Interviewer: The target is a stress-response A/B barrel domain-containing protein from Nautiliaceae: MIKHVVIFKTQKNAPLNEFKKRIEDLKIYIKEIKSIEVGIDIRFDKNPSDFCVITKVENIKDLEIYATHPKHLEVIEFIKPYIKERCVVDYEK

The starting antibody Fv, with VH and VL each numbered sequentially, is: VH: EVQLVESGGGLVQPKGSLKLSCAASGFTFSSYFMNWVRQAPGKGLEWVARISALSSDPATYYADSVKDRFTISRDDSQSMLYLQMNNLKTEDTAMYYCVRAYYRYNGYYLISYFDYWGQGTLVTVSA VL: DIQMTQSTSSLSASLGDRVTISCRASQDINNDLNWYQQKPDGTVKVLIYYASKLQSGVPSRFSGSGSGTDYSLTISNLEQEDIATYFCQQYWTFPFTFGGGTKLEIK

Predicted structure:
Amino acid sequence: MIKHVVIFKTQKNAPLNEFKKRIEDLKIYIKEIKSIEVGIDIRFDKNPSDFCVITKVENIKDLEIYATHPKHLEVIEFIKPYIKERCVVDYEK
Amino acid sequence: EVQLVESGGGLVQPKGSLKLSCAASGFTFSSYFMNWVRQAPGKGLEWVARISALSSDPATYYADSVKDRFTISRDDSQSMLYLQMNNLKTEDTAMYYCVRAYYRYNGYYLISYFDYWGQGTLVTVSA
Amino acid sequence: DIQMTQSTSSLSASLGDRVTISCRASQDINNDLNWYQQKPDGTVKVLIYYASKLQSGVPSRFSGSGSGTDYSLTISNLEQEDIATYFCQQYWTFPFTFGGGTKLEIK
């Protein structure tokens, strides 16, 4: 199993709740997603990020299918005007 | 090999209608965003419309010049792309290209360009 | 809508020359810009994507540069097969828009 963890900093006007809905709904369309969760920051520490996405897939091949899926690309197209920074880690669990 | 073959062009009067077709082969049609791009004689390229993939109700987008007059659609079971053109104007005279989009996200930026183009079908709108 | 301006509509150069074709966007497009080549027979192919990335199979004498609103395509060591019209195209937001094209001729 692969965990794909992405952390975003956004523009201040980003509609984070709409991001959460659209991203988590990807599970409806992309069978390779074993689980997907969006977390929105609640602590507001010094220099916080704004939201994260945690996606679980079976293997690297399935991660590539997720990454190239039209539904995923449509979501990226929607969020990209609001994204300032992106950090990622992929790890085996 | 990827092939895109347009048909349905011709001569039509202003305010008339015409439906263009594009037969696709050599790739998994349902997985690709598809587009129409046109070129008026002696002029540059103009993007017309895009339709999304892998959906029973795919998202559609249009250039302002054709919005509310043109409708892009697809039939994935037949590997066909369509452009319904209504209320045609002389300004719509162009070669119309069926175009496949290469569309990927590499984790840093979106990559989106038109990687395969048909040979085009000519639409002439003339009184 | 984002307007894409190629200020030079026609360009004449000699074999072996280095030429630069300019493209300006009416707003920042964050490198979401492609360069296409249209040959005289009408065939179109992408040369450069994401402002500066060379497409597979395209000779390395083609290069793209720029950021923000100002972008350029450079052709080094011009060859006869480079006779074509060159278009920039933005994909930052809908509607996608092309520049007006720059026709390159060999004198």
């Amino acid at each position: 199993m692969i965990k794909h963890v992405v952390i975003f900093k956004t523009q201040k006007n980003a509609p984070l709740n709409e991001f959460k809905k659209r991203i988590e709904d990807l599970k409806i369309y992309i069978k390779e997603i074993k689980s997907i969760e969006v977390g929105i920051d609640i602590r507001f520490d010094k220099n916080p990020s704004d939201f994260c996405v945690i996606t679980k897939v079976e293997n690297i091949k399935d991660l590539e299918i997720y990454a190239t899926h039209p539904k995923h690309l449509e979501v990226i197209e929607f969020i990209k005007p609001y994204i300032k920074e992106r950090c990622v880690v992929d790890y085996e669990k | 090999e990827v092939q895109l073959v347009e048909s349905g062009g011709g001569l039509v009067q202003p305010k008339g209608s015409l439906k263009l077709s594009c037969a696709a082969s050599g790739f998994t049609f349902s997985s690709y965003f598809m587009n129409w791009v046109r070129q008026a004689p002696g002029k540059g390229l103009e993007w017309v419309a895009r339709i999304s993939a892998l959906s029973s109700d795919p998202a559609t987008y249009y250039a302002d010049s054709v919005k509310d007059r043109f409708t892009i659609s697809r039939d994935d079971s037949q590997s066909m792309l369509y452009l319904q053109m209504n209320n045609l104007k002389t300004e719509d005279t162009a070669m119309y290209y069926c175009v496949r989009a290469y569309y990927r996200y590499n984790g840093y930026y979106l990559i989106s360009y038109f990687d395969y183009w048909g040979q085009g079908t000519l639409v002439t709108v003339s009184a | 809508d984002i307007q894409m301006t190629q200020s030079t509509s026609s360009l004449s150069a000699s074999l072996g020359d280095r030429v630069t074709i300019s493209c300006r966007a009416s707003q920042d497009i964050n490198n979401d810009l492609n360069w296409y080549q249209q040959k005289p027979d009408g065939t179109v192919k992408v040369l450069i994507y994401y402002a500066s990335k060379l497409q597979s199979g395209v000779p390395s004498r083609f290069s793209g540069s720029g950021s923000g609103t100002d972008y350029s395509l450079t052709i080094s060591n011009l060859e006869q097969e480079d006779i074509a019209t060159y278009f920039c195209q933005q994909y930052w937001t809908f509607p996608f828009t092309f520049g007006g094209g720059t026709k390159l001729e060999i004198k």

Where do they meet?

Designer: Along the target's mostly helical stretch from T68 to P81, and at R86 on a strand. VH covers most of this, while VL sits by E77, K80 and P81. All structures and binding changes here are computed, not measured.

Interviewer: The first trial is VH S112N, in CDR-H3, where serine makes no steady target contact. Is the predicted effect on affinity positive, negative or null?

Designer: Positive. Asparagine only grazes the target's E77, which hardly explains the gain. This becomes the baseline, the best design so far, on which further edits are made.

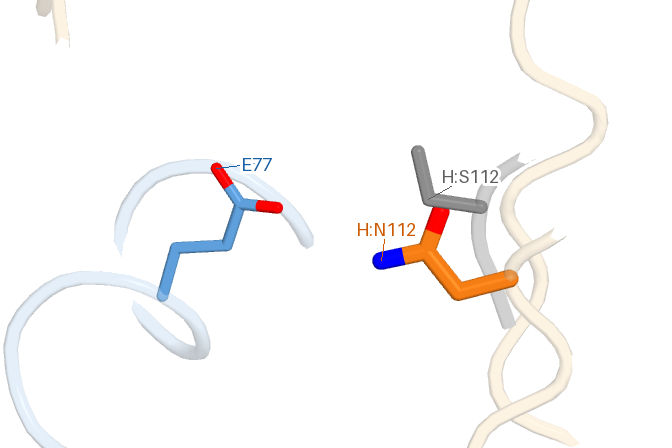
VH S112N beside target E77, with the old side chain gray, the new one orange and the target's residues blue. The close-ups each come from a single predicted structure, whose polar contacts are dashed; the text follows the consensus of the predictions, so the two can differ.

Interviewer: Next come VH Y103V and Y105F. Y103 lies against the target's L73 and E77 and hydrogen-bonds to L73's backbone; Y105 touches H72 and I76 and hydrogen-bonds to R86. Does the modelled binder attach better?

Designer: Yes, and both edits stay. V103 keeps only the L73 contact, while F105 rests on I76 and R86. Nonpolar side chains may suit the greasy L73 and I76 patch, though neither edit can be credited separately.

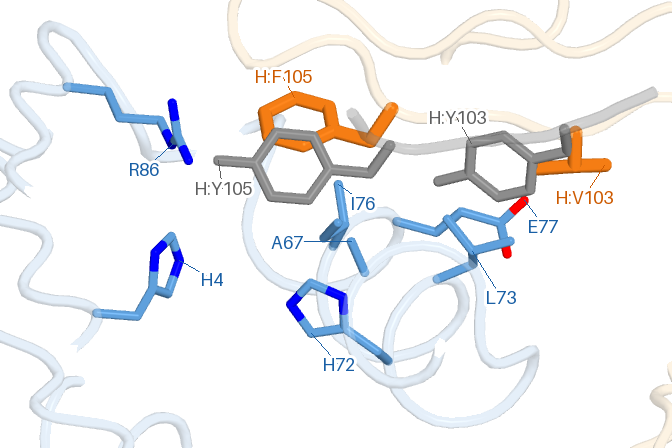
VH Y103V and Y105F with target residues including L73, I76, E77 and R86.

Interviewer: VH G107 hydrogen-bonds through its backbone to the target's R86. Is G107D expected to favour or disfavour binding?

Designer: It disfavours binding, so glycine stays. Aspartate keeps the backbone bond and adds a salt bridge to R86, so the contacts don't explain the loss. Perhaps the loop needs glycine's conformational freedom.

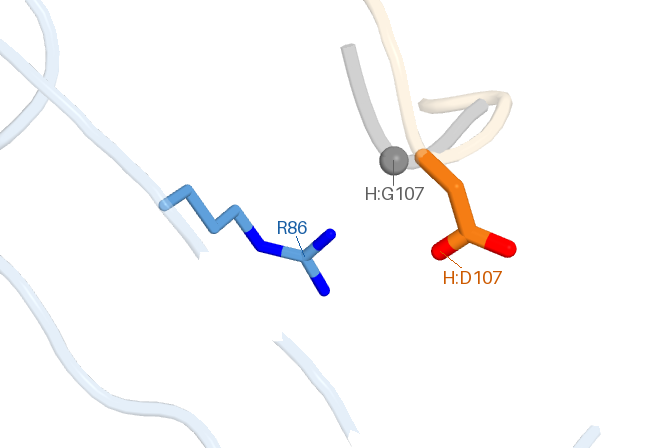
VH G107D beside target R86.

Interviewer: VH S31E comes with VL Y91F. The old residues just brush the target's P70 and K80, respectively. Which way does predicted affinity move?

Designer: Down, and both are dropped. E31 remains peripheral, and F91 makes a backbone hydrogen bond to K80. Nothing there accounts for the decline.

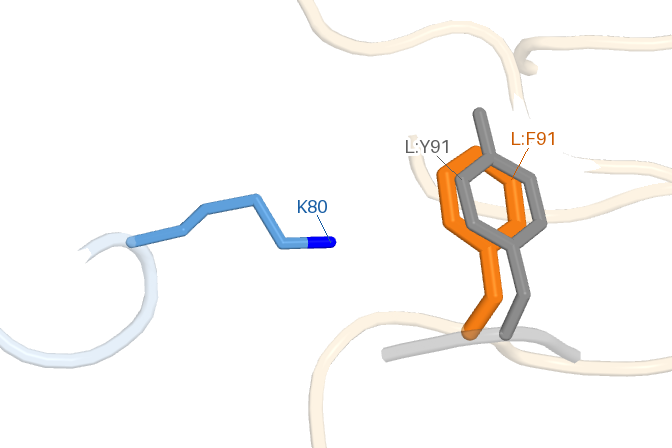
VL Y91F beside target K80.

Interviewer: Now VH S31N and F105N, replacing that glancing P70 contact and the ring against I76 and R86. Is attachment predicted to improve?

Designer: No, it is far worse, and the baseline stands. No reliable bound arrangement emerges, so contacts can't be read. Losing the ring is a plausible cause, but S31N may contribute.

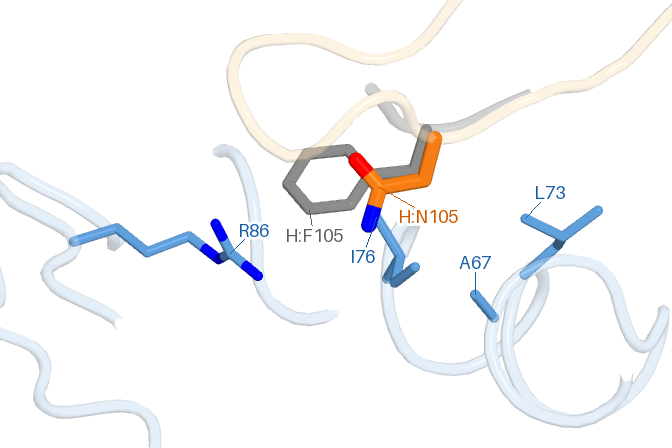
VH F105N with target A67, L73, I76 and R86.

Interviewer: VL F94, in CDR-L3, now scarcely reaches the target's E77. Does F94K help or hinder computed binding?

Designer: It helps, and joins the baseline. Lysine forms a salt bridge with E77, which already pairs with VH R50. A positive charge probably serves this acidic spot better than a loosely placed ring.

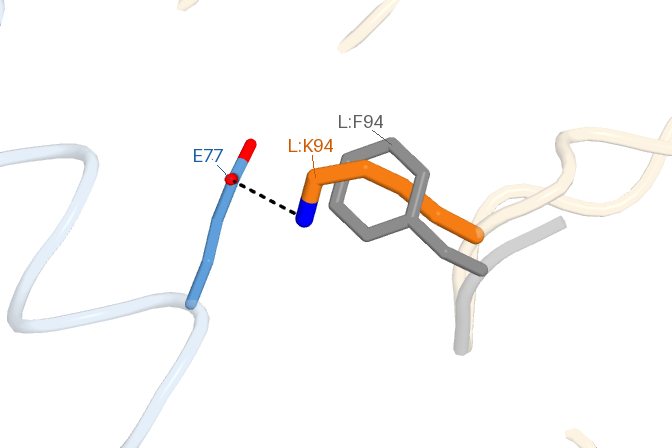
VL F94K beside target E77.

Interviewer: VH S52, in CDR-H2, hydrogen-bonds to the target's E74. What is the predicted effect of S52A?

Designer: Strongly negative, so serine stays. Alanine still touches E74 but cannot bond to its carboxylate, likely leaving that charge poorly satisfied. A new hydrogen bond from VH N112 to E77 doesn't compensate.

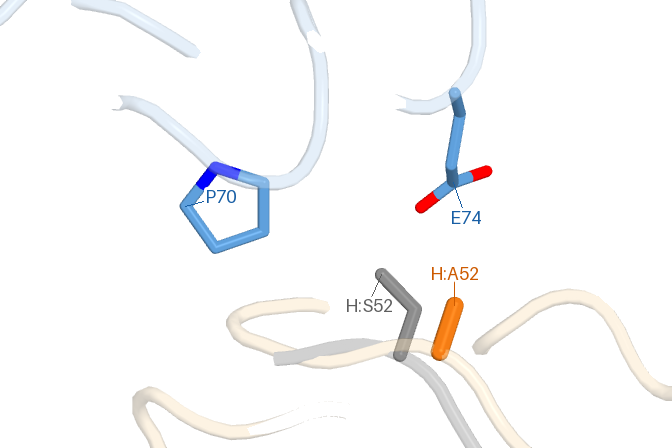
VH S52A with target P70 and E74.

Interviewer: Take VH L110F with VL D32E. L110 leans on the target's E77 and K80, and D32 forms a salt bridge with K80. Is the binder expected to hold on better?

Designer: Yes, and both are carried forward. F110 reaches I76 as well, E32 keeps the bridge while lying along K80, and VL W92 gains a backbone hydrogen bond to K80. The larger side chains seem to fill this area better, though their shares are unknown.

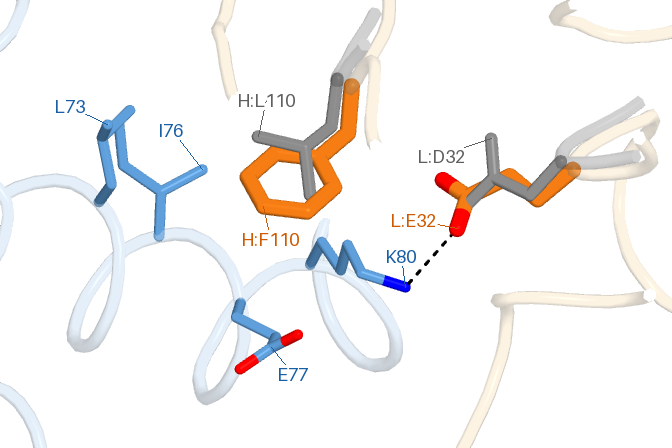
VH L110F and VL D32E with target L73, I76, E77 and K80.

Interviewer: With VH F110 spanning the target's I76, E77 and K80, does F110N favour binding in the model?

Designer: It strongly disfavours it, and phenylalanine stays. Asparagine makes only faint contact with I76 and K80. It is probably too small and polar to cover isoleucine and lysine's hydrocarbon stem.

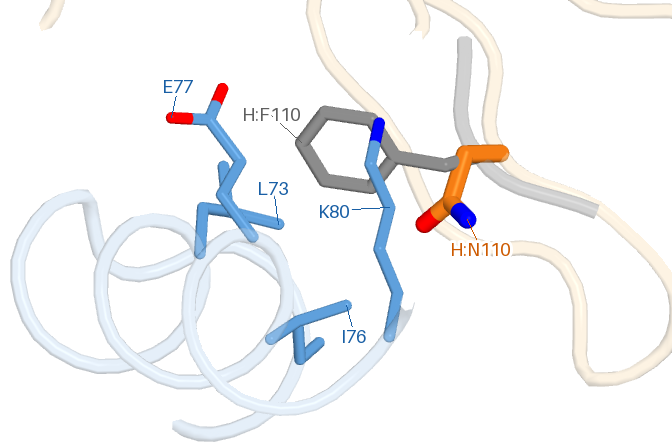
VH F110N with target L73, I76, E77 and K80.

Interviewer: What about VH F105Q and F110W? Both old rings touch the target's I76, with F105 also on R86 and F110 on E77 and K80. Is the computed effect positive or negative?

Designer: Negative, so neither is kept. Both retain their partners, but contacts shift elsewhere: VH F33 loses P70 and VH L54 loses H69, for instance. Glutamine's polarity or tryptophan's bulk could be responsible.

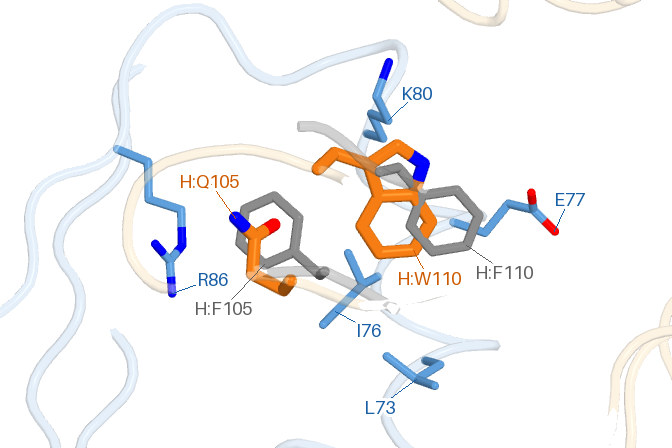
VH F105Q and F110W with target L73, I76, E77, K80 and R86.

Interviewer: VH F105W, on its own, enlarges the ring against the target's I76 and R86. Does the modelled binder attach better?

Designer: No, less well, and the edit is dropped. Tryptophan touches the same residues, while VL W92 loses its packing against K80. The extra bulk may disturb how the antibody sits.

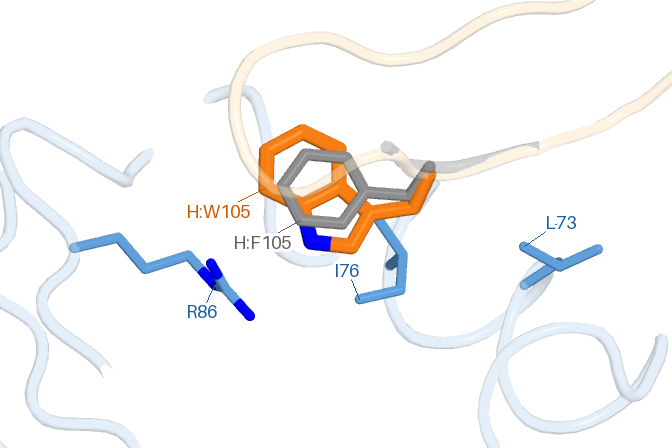
VH F105W with target L73, I76 and R86.

Interviewer: Next are VH A59Y and F105D. A59 hardly touches the target's E74, and F105 covers I76 and R86. Is the pair predicted to favour binding?

Designer: It disfavours it heavily, and the baseline is unchanged. Y59 lies against the target's E74 and R22, hydrogen-bonding to the latter, and D105 forms a salt bridge with R86. Placing a charge against I76 may cost more than these bonds return, though Y59 could share the blame.

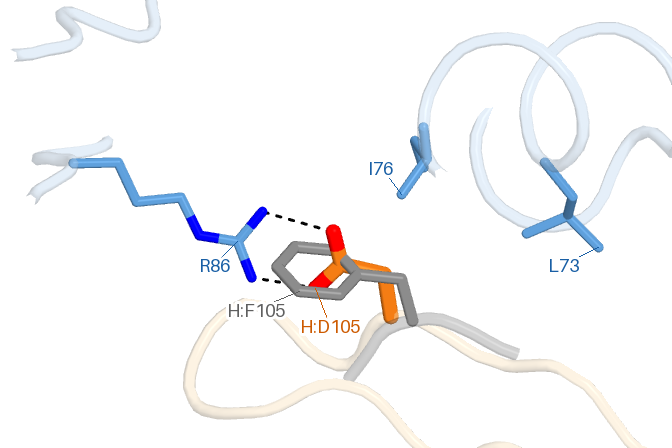
VH F105D with target L73, I76 and R86.

Interviewer: VH R50N and L54R replace a salt bridge partner of the target's E77 and a leucine against H69 and P70. What happens to predicted affinity?

Designer: It falls, so both are discarded. N50 has no stable target contact, while R54 keeps leucine's partners. The missing bridge is the likelier cause, but the pair doesn't establish that.

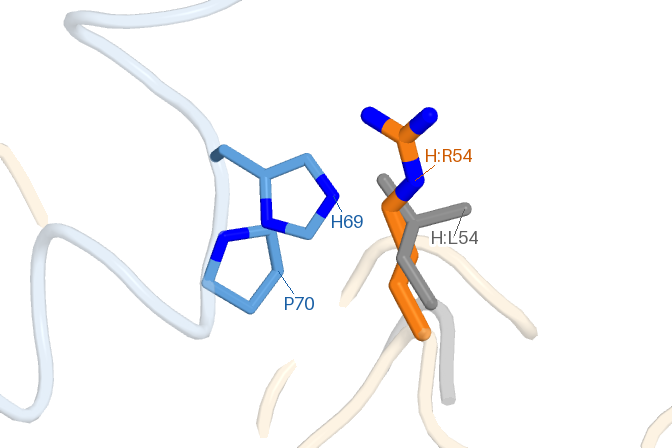
VH L54R with target H69 and P70.

Interviewer: Consider VH A59K with VL W92S. A59 skims the target's E74; W92 rests on K80 and P81, with a backbone hydrogen bond to K80. Is attachment expected to improve?

Designer: No, it is much poorer, and neither stays. K59 still only skims E74, S92 scarcely reaches K80, and VL E32 loses its packing there. Removing tryptophan's broad face probably matters most, although it isn't tested alone.

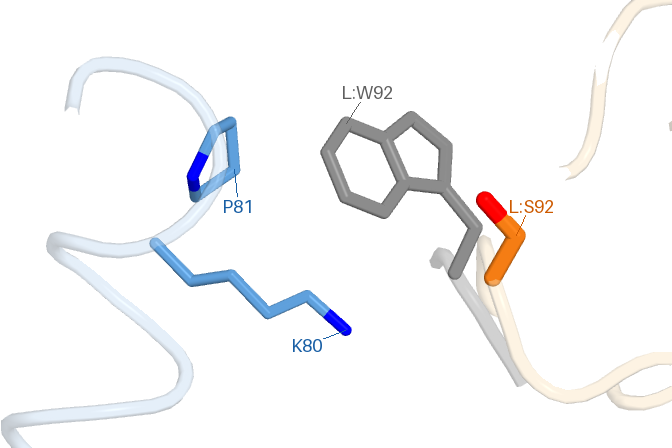
VL W92S with target K80 and P81.

Interviewer: VH F33, in CDR-H1, sits against the target's P70, L73 and E74. Does F33M help or hinder modelled binding?

Designer: It hinders it, so F33 remains. Methionine keeps P70 and E74 but misses L73, and VL W92 loses packing against K80. A flat, rigid ring seems to cover this turn of helix better than a flexible chain.

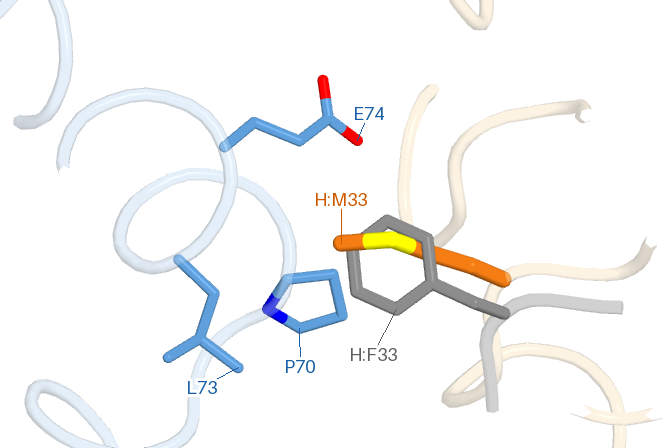
VH F33M with target P70, L73 and E74.

Interviewer: Now VH L54Y and F105Y. L54 touches the target's H69 and P70, and F105 touches I76 and R86. Is the predicted effect positive, negative or null?

Designer: Sharply negative, and both are dropped. The tyrosines keep those partners, but VH F33 loses L73. Added bulk or hydroxyl groups might shift the fit, though the contacts say little about so large a loss.

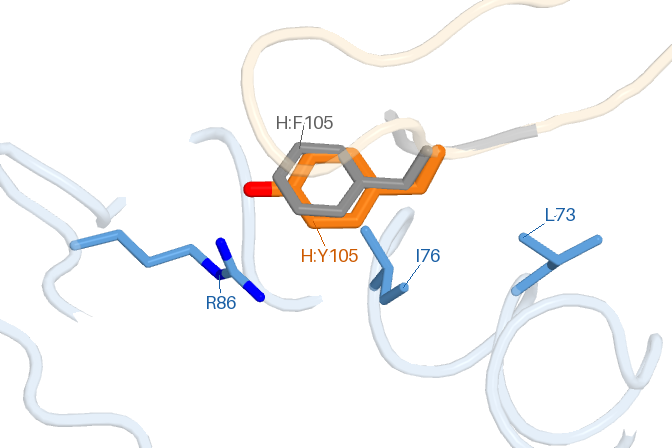
VH F105Y with target L73, I76 and R86.

Interviewer: Which design comes out best overall?

Designer: The one with VH Y103V, Y105F, L110F and S112N, plus VL D32E and F94K. It is predicted to bind far better than the start, with a confidently modelled interface.

Its sequence is: VH: EVQLVESGGGLVQPKGSLKLSCAASGFTFSSYFMNWVRQAPGKGLEWVARISALSSDPATYYADSVKDRFTISRDDSQSMLYLQMNNLKTEDTAMYYCVRAYVRFNGYYFINYFDYWGQGTLVTVSA VL: DIQMTQSTSSLSASLGDRVTISCRASQDINNELNWYQQKPDGTVKVLIYYASKLQSGVPSRFSGSGSGTDYSLTISNLEQEDIATYFCQQYWTKPFTFGGGTKLEIK

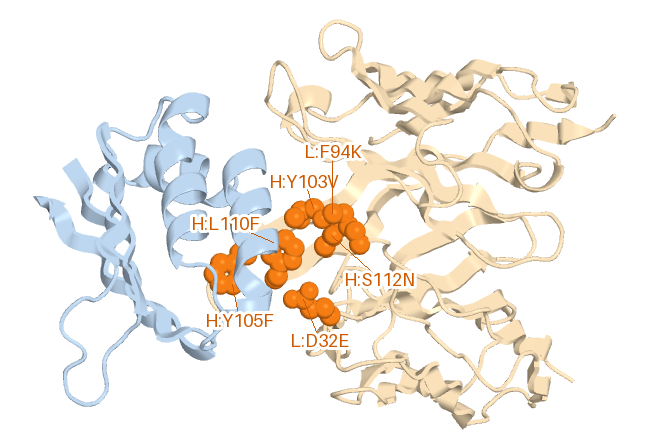
The whole final complex, with the target pale blue, the binder pale orange and side chains that differ from the start as orange spheres.

Interviewer: So what does this target want from a binder?

Designer: The predictions favour nonpolar cover along the helix: VH F33 and L54 around the target's P70, VH V103 on L73, VH F105 and F110 on I76, and VL W92 over K80 and P81. They also favour matched polar partners: the VH S52 hydroxyl for E74, positive VH R50 and VL K94 for E77, negative VL E32 for K80, and the backbone of VH G107 for R86.

They argue against removing the S52 hydroxyl, shrinking VH 110 to a polar residue, or replacing VH F33 with methionine. At VH 105, designs with larger or more polar side chains than phenylalanine all fare worse, though only tryptophan is tried alone. Nor is a salt bridge automatically a gain: both designs that add an aspartate beside the target's R86 are predicted to bind less well.